The starting design is a 124-residue nanobody modelled against a deazaflavin-dependent oxidoreductase of the nitroreductase family, from Actinomycetes. All three of its binding loops, the CDRs, rest on the target.

Target sequence: MAIAEDLDRATDSQWDWVAEHTRTYLGSGGTEGHENNGVRTLVLATTGRRTGTPRRTCLIYGTSGDEYVVVASKGGSEQDPAWFMNLEADPGVGVQVGTRRFTARARVASSAERPALWAQMVDIFPLYDDYAQKTDREIPIVLLTPLGGPR

Starting nanobody: DVQLVESGGGLVQPGGSLRLSCAASGRGVYLLAMGWFRQAPGKEREFIGAIVSILNRAYYAVSEKGRFTISRDNSKNTLYLQMNSLRPEDTAVYYCAASKYYGSPSDPNSYDYWGQGTLVTVSS

A model of the two together, with the target as the first chain:
Amino acid sequence: MAIAEDLDRATDSQWDWVAEHTRTYLGSGGTEGHENNGVRTLVLATTGRRTGTPRRTCLIYGTSGDEYVVVASKGGSEQDPAWFMNLEADPGVGVQVGTRRFTARARVASSAERPALWAQMVDIFPLYDDYAQKTDREIPIVLLTPLGGPR
Amino acid sequence: DVQLVESGGGLVQPGGSLRLSCAASGRGVYLLAMGWFRQAPGKEREFIGAIVSILNRAYYAVSEKGRFTISRDNSKNTLYLQMNSLRPEDTAVYYCAASKYYGSPSDPNSYDYWGQGTLVTVSS
Repeated sequence: MAIAEDLDRATDSQWDWVAEHTRTYLGSGGTEGHENNGVRTLVLATTGRRTGTPRRTCLIYGTSGDEYVVVASKGGSEQDPAWFMNLEADPGVGVQVGTRRFTARARVASSAERPALWAQMVDIFPLYDDYAQKTDREIPIVLLTPLGGPR
Repeated sequence: DVQLVESGGGLVQPGGSLRLSCAASGRGVYLLAMGWFRQAPGKEREFIGAIVSILNRAYYAVSEKGRFTISRDNSKNTLYLQMNSLRPEDTAVYYCAASKYYGSPSDPNSYDYWGQGTLVTVSS
């Protein structure tokens, strides 16, 4: 509830192009930014684990049943992205997919489900394979389960 | 790996127009960003603008005044630079650049791949 309402006031990503994409997405009410060149994105708000304030970013997503799938790649960095560490500390997240805004619970994909989800995400965005080769860490996959929201 | 080949440079009169192309090649290559830079004689390499692959909107240098338009044809993996109202100070070697990784589009150190450049000369 509160975290999803915070999307409009949350602090943007440090990456200028991500911040601009997010502002376009939210400023249009989700009618722009959702799908470009065959790639779909969602806006994610998390609670900053150090500050307690809402943070937002925009991520490529896939789907698995009713859940949304995102990848914590940070371009192949050796460190997890801040949004991933935030949702590990507080798994209640705000999400906008297209014109639909809702609260979700985040969880890390299990070892059993990861291979299929990874393959799906590489099919959507092939650079995930390149990013995996750049780092020794196993890049986490996160599932976002909507809570009492849209279908 | 990734190879970038610019084309379309040449001699043009002041006030003229020119369209540069940059073809990216490489099997299975997906590029996060592609951008244009230029370097005039005796000057540092200057950012013109870039496109990030999941956006359909170019970022331009703050100094850019709307004479140049960047576009990308993802089906051909080709970046374009349309230059209008050309002036003698636009004379430079124009470079295409690309990256698979996150970084500032205006920072040349953010780009892993560079073309050899194409010369544009604006002279009467």

Residues are numbered sequentially along each chain, not by an antibody scheme. The binder's Leu32, Val52, Ile54, Leu55, Tyr59 and Tyr102 gather around Trp17, on a target helix. Binder Tyr30, Lys100 and Tyr101 cover a second patch, running from target Phe125 to Lys134. Salt bridges join binder Arg57 to target Glu20 and binder Lys100 to target Asp130.

The structures and binding changes are computed, not measured, and reflect how a structure prediction model judges each variant's interface. Every variant is compared with the baseline, the best design so far.

## Histidine at 101

What happens with histidine in place of Tyr101, in the binder's CDR3?

Result: Predicted affinity falls. The tyrosine lies against target Tyr131 and Lys134, whereas the histidine variant cannot be placed with confidence. A smaller, more polar ring may cover these side chains less well.

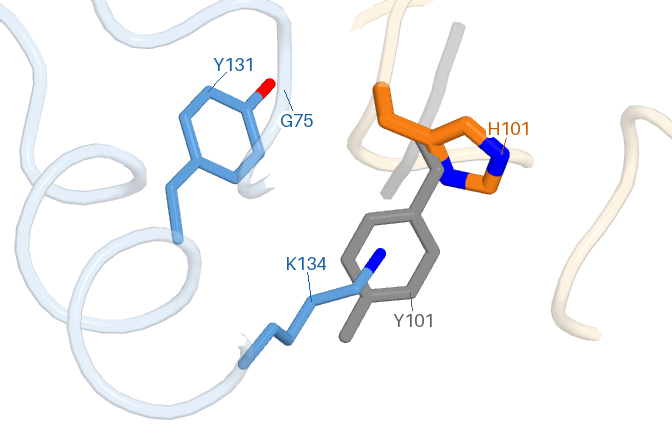
Binder Tyr101 (old side chain, gray) and histidine (new, orange), with target Gly75, Tyr131 and Lys134 in blue. Dashes in these pictures mark polar contacts in a single prediction; the text follows the consensus of the predictions, so the two can differ.

## Alanine at 103

How does CDR3 take alanine in place of Gly103?

Result: The mutation is predicted to be harmful. Both residues only graze target Trp15 and Trp17, and binder Asn56 and Arg57 even gain packing against target Asn36 and Glu20, respectively. The contacts do not explain the loss, though the loop may need glycine's backbone freedom.

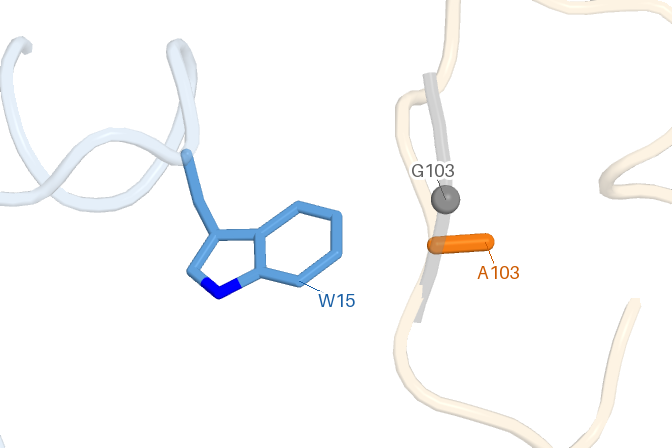
Alanine in place of binder Gly103, with target Trp15.

## Leucine at 57

What does leucine in place of Arg57 do in CDR2?

Result: This variant is less likely to bind, by the model. Arginine pairs with the negative charge of target Glu20, which leucine cannot do, and no reliable binding arrangement emerges. The missing charge is a plausible cause.

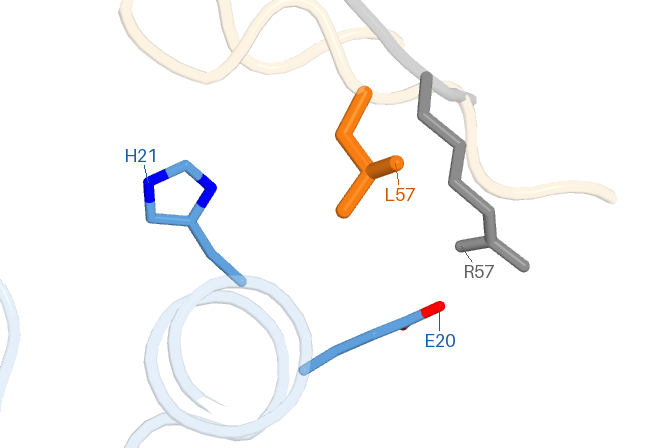
Leucine in place of binder Arg57, with target Glu20 and His21.

## Isoleucine at 30

How does isoleucine fare in place of Tyr30, in CDR1?

Result: The modelled interaction gets weaker. Tyrosine spans target Phe125, Pro126 and Leu127, while isoleucine leaves the binder's placement uncertain. Although hydrophobic, its short, branched side chain may lack the reach for this patch.

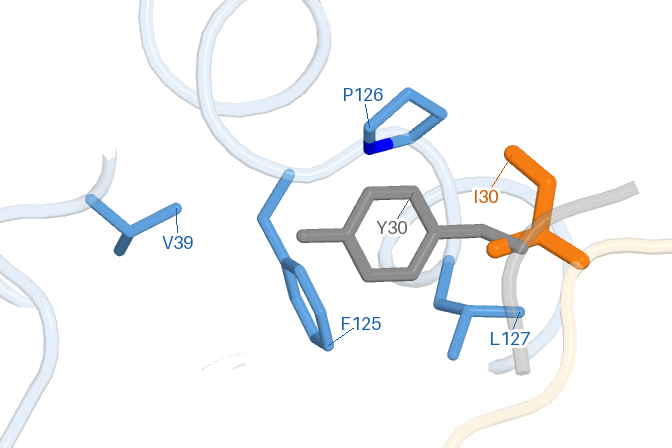
Isoleucine in place of binder Tyr30, with target Val39, Phe125, Pro126 and Leu127.

## Tryptophan at 102

What if CDR3 carries tryptophan in place of Tyr102?

Result: Predicted affinity is about the same, and the baseline keeps tyrosine. Of tyrosine's target partners, Trp15, Trp17 and Gly75, tryptophan retains only Trp17, while binder Asn56 picks up target Asn36. An aromatic ring against Trp17 may be the main requirement.

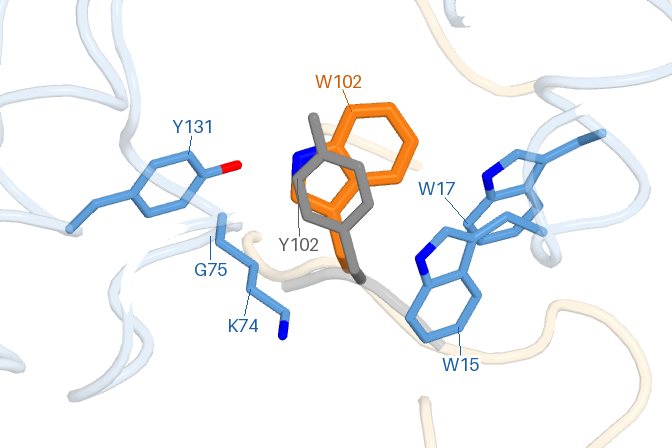
Tryptophan in place of binder Tyr102, with target Trp15, Trp17, Lys74, Gly75 and Tyr131.

## Methionine at 31

What follows from methionine in place of Leu31, in CDR1?

Result: The mutation is predicted to destabilize the complex. Leucine brushes target Leu127, but methionine finds no lasting partner and the binder shifts. Its Tyr30 leaves target Pro126 and Leu127 for Asn37 and Val39, and its Ser53 moves a backbone hydrogen bond from target Asn37 to Asn36. Leu31 may therefore help position the loop.

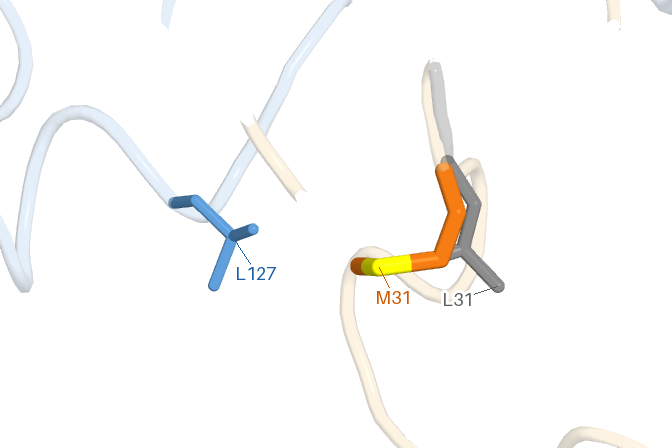
Methionine in place of binder Leu31, with target Leu127 and the old binder laid onto the new pose.

## Lysine at 104

How does lysine in place of Ser104, in CDR3, affect the complex?

Result: Binding becomes less likely, by the model. Serine's light touch on target Trp15 disappears, and lysine makes no stable contact in return. So small a difference offers little explanation, but the added bulk or charge may sit poorly in this loop.

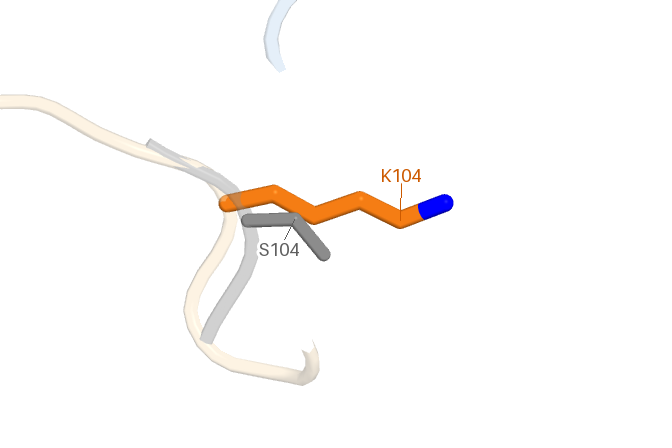
Lysine in place of binder Ser104, with no target residue close enough to draw.

## Arginine at 30

What about arginine in place of Tyr30, in CDR1?

Result: The swap is predicted to be harmless but brings no gain, so tyrosine stays. Arginine loses target Phe125 yet still lies along Pro126 and Leu127. Its long chain and flat tip may supply reach that isoleucine lacks.

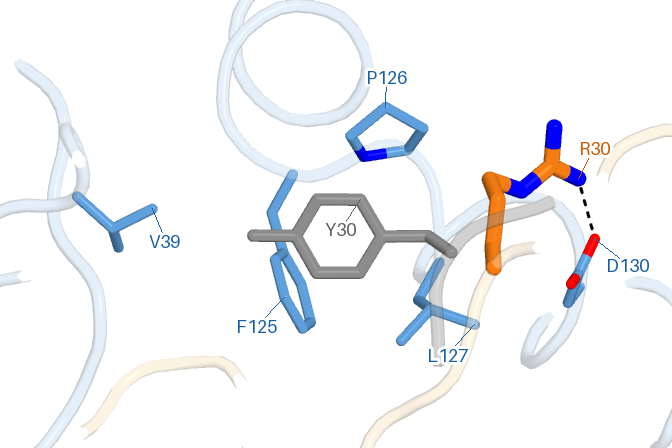
Arginine in place of binder Tyr30, with target Val39, Phe125, Pro126, Leu127 and Asp130.

## Isoleucine at 33

What comes of isoleucine in place of Ala33, in CDR1?

Result: Predicted affinity rises, and this variant becomes the baseline. Neither residue keeps a contact with the target, so direct packing does not explain the gain. The larger side chain may fill space within the nanobody and support its binding loops.

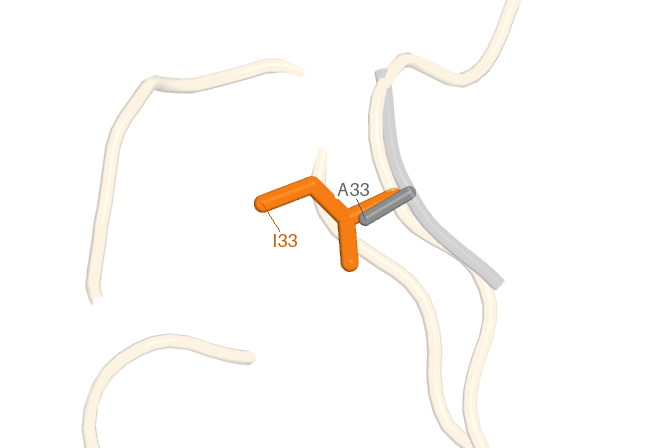
Isoleucine in place of binder Ala33, with no target residue near enough to show.

## Glutamine at 54

With Ile33 carried forward, what does glutamine in place of Ile54 do in CDR2?

Result: The modelled interaction gets much weaker. In the baseline, isoleucine nestles among target Trp17, Ile60 and Phe125; with glutamine, the model finds no convincing fit. These hydrophobic neighbors probably offer a polar amide little to replace its hydrogen bonds with water.

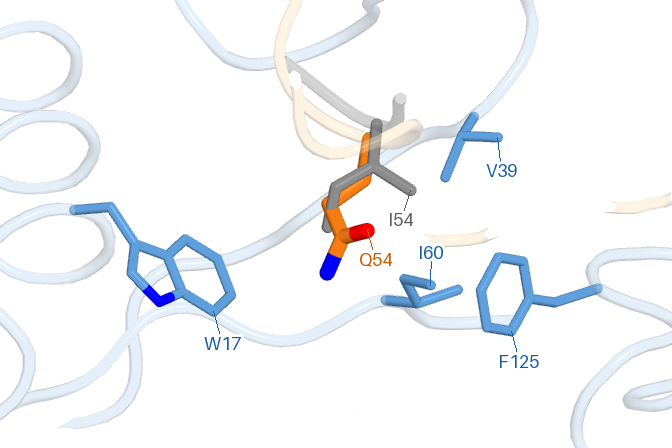
Glutamine in place of binder Ile54, with target Trp17, Val39, Ile60 and Phe125.

## Leucine at 101

How does CDR3 respond to leucine in place of Tyr101?

Result: Predicted affinity falls sharply. Leucine still meets target Tyr131 and Lys134. Elsewhere, binder Ile54 loses target Phe125, while binder Arg57 regains a salt bridge to target Glu20 that the current baseline lacks. Taken with the histidine variant, this suggests that the site favors tyrosine's large aromatic side chain.

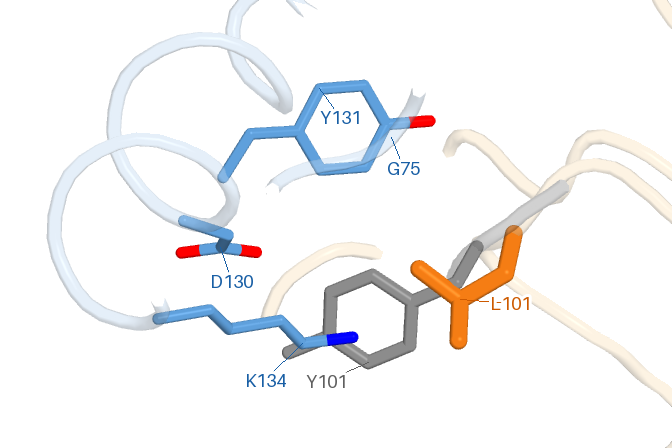
Leucine in place of binder Tyr101, with target Gly75, Asp130, Tyr131 and Lys134.

## Leucine at 102

One step along CDR3, what does leucine in place of Tyr102 do?

Result: This variant is far less likely to bind, by the model. Leucine keeps target Trp15 and Trp17 but loses Gly75. Tryptophan also loses Gly75, at no evident cost, so the likelier cause is the absence of a broad aromatic face against Trp17.

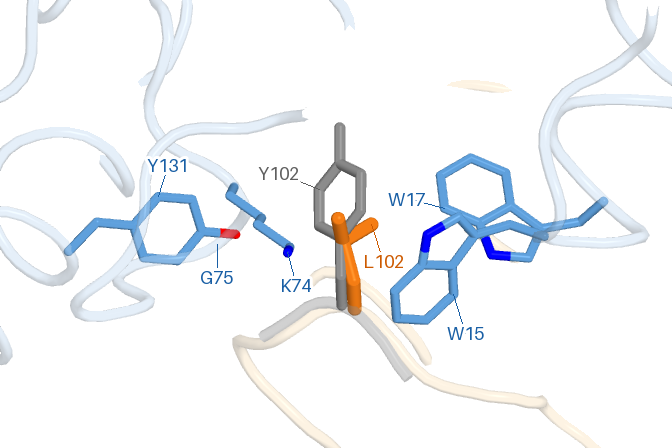
Leucine in place of binder Tyr102, with target Trp15, Trp17, Lys74, Gly75 and Tyr131.

## Isoleucine at 30, alongside Ile33

How does isoleucine in place of Tyr30 fare now that CDR1 carries Ile33?

Result: It is predicted to be very harmful. Tyrosine still covers target Phe125, Pro126 and Leu127 in the baseline, and isoleucine again leaves the binder without a dependable placement. Limited reach remains a reasonable explanation in both settings.

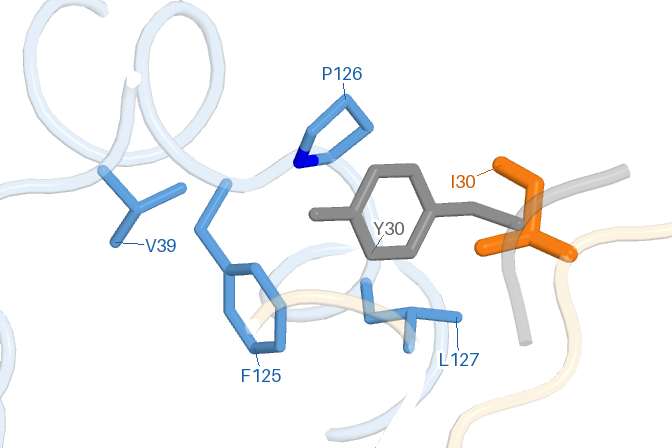
Isoleucine replacing binder Tyr30, with target Val39, Phe125, Pro126 and Leu127.

## Lysine at 57

What changes with lysine in place of Arg57, in CDR2?

Result: The mutation is predicted to stabilize the complex, and it joins Ile33 in the baseline. With Ile33 present, arginine only skims target Glu20 and Thr24, whereas lysine forms a salt bridge with Glu20. Unlike leucine, lysine preserves the positive charge, and its compact tip may fit here more easily than arginine's.

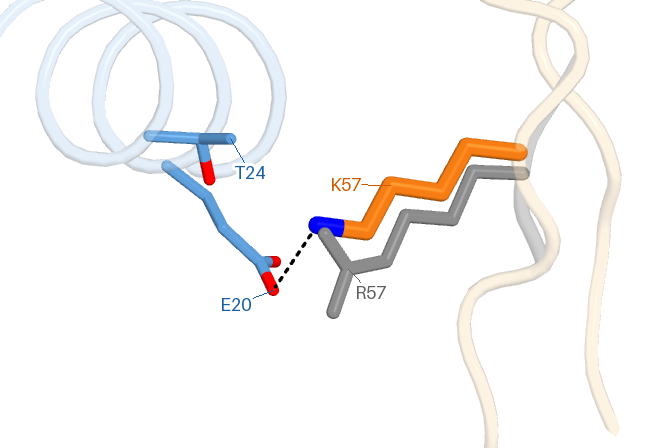
Lysine in place of binder Arg57, with target Glu20 and Thr24.

## Threonine at 55

What is the effect of threonine in place of Leu55, also in CDR2?

Result: The modelled interaction gets stronger, and the mutation is kept. Threonine rests against target Trp17 and His21, as leucine does, and the binder's neighboring Asn56 gains contact with target Asn37. A smaller, more polar side chain may let the loop settle more closely.

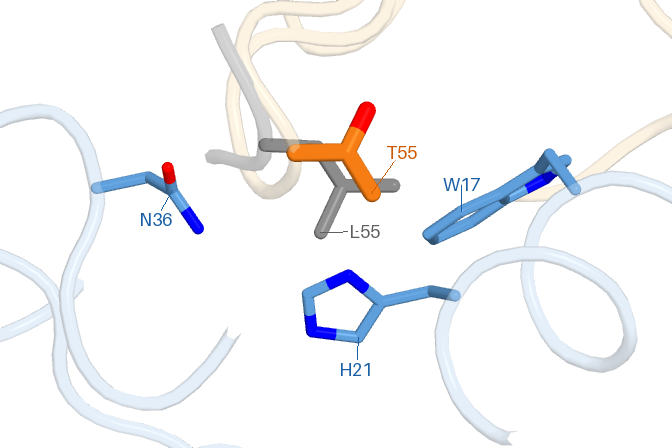
Threonine in place of binder Leu55, with target Trp17, His21 and Asn36.

## What this target wants

The best design combines isoleucine in place of Ala33, threonine in place of Leu55 and lysine in place of Arg57. By the model, it is far more likely to bind than the start, though confidence in its interface is moderate.

Final nanobody: DVQLVESGGGLVQPGGSLRLSCAASGRGVYLLIMGWFRQAPGKEREFIGAIVSITNKAYYAVSEKGRFTISRDNSKNTLYLQMNSLRPEDTAVYYCAASKYYGSPSDPNSYDYWGQGTLVTVSS

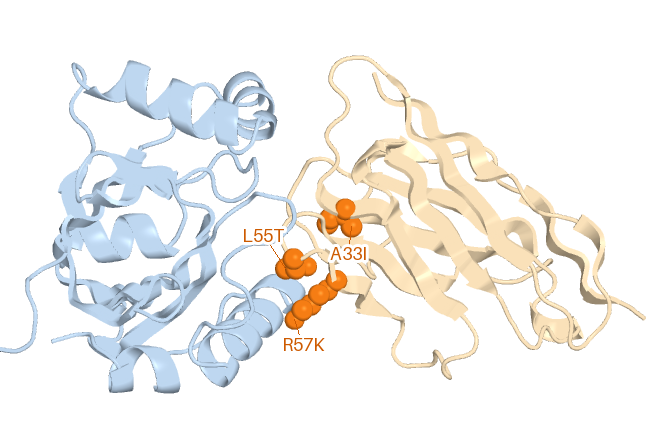
The whole final complex, with the target pale blue, the binder pale orange and the side chains that differ from the start as orange spheres.

Target Trp17 remains the hub, surrounded by binder Val52, Ile54, Thr55, Tyr59, Tyr102 and Pro105 and hydrogen-bonded to the backbone of Gly103. Binder Lys100 keeps its salt bridge to target Asp130, though no variant tests it. Binder Lys57 now hydrogen-bonds to target Thr24, so its benefit may not rest on Glu20 alone.

On the binder, the predictions favor a hydrophobic side chain at 54, tyrosine at 101, an aromatic ring at 102 and a long side chain, tyrosine or arginine, at 30. Around these they favor a positive charge at 57, preferably lysine, along with threonine at 55 and isoleucine in an apparently supporting role at 33. They argue against glutamine at 54, isoleucine at 30, leucine at 57 and smaller substitutes for Tyr101 or Tyr102. They also prefer Leu31, Gly103 and Ser104 to the replacements tried, even though all three start with very little target contact.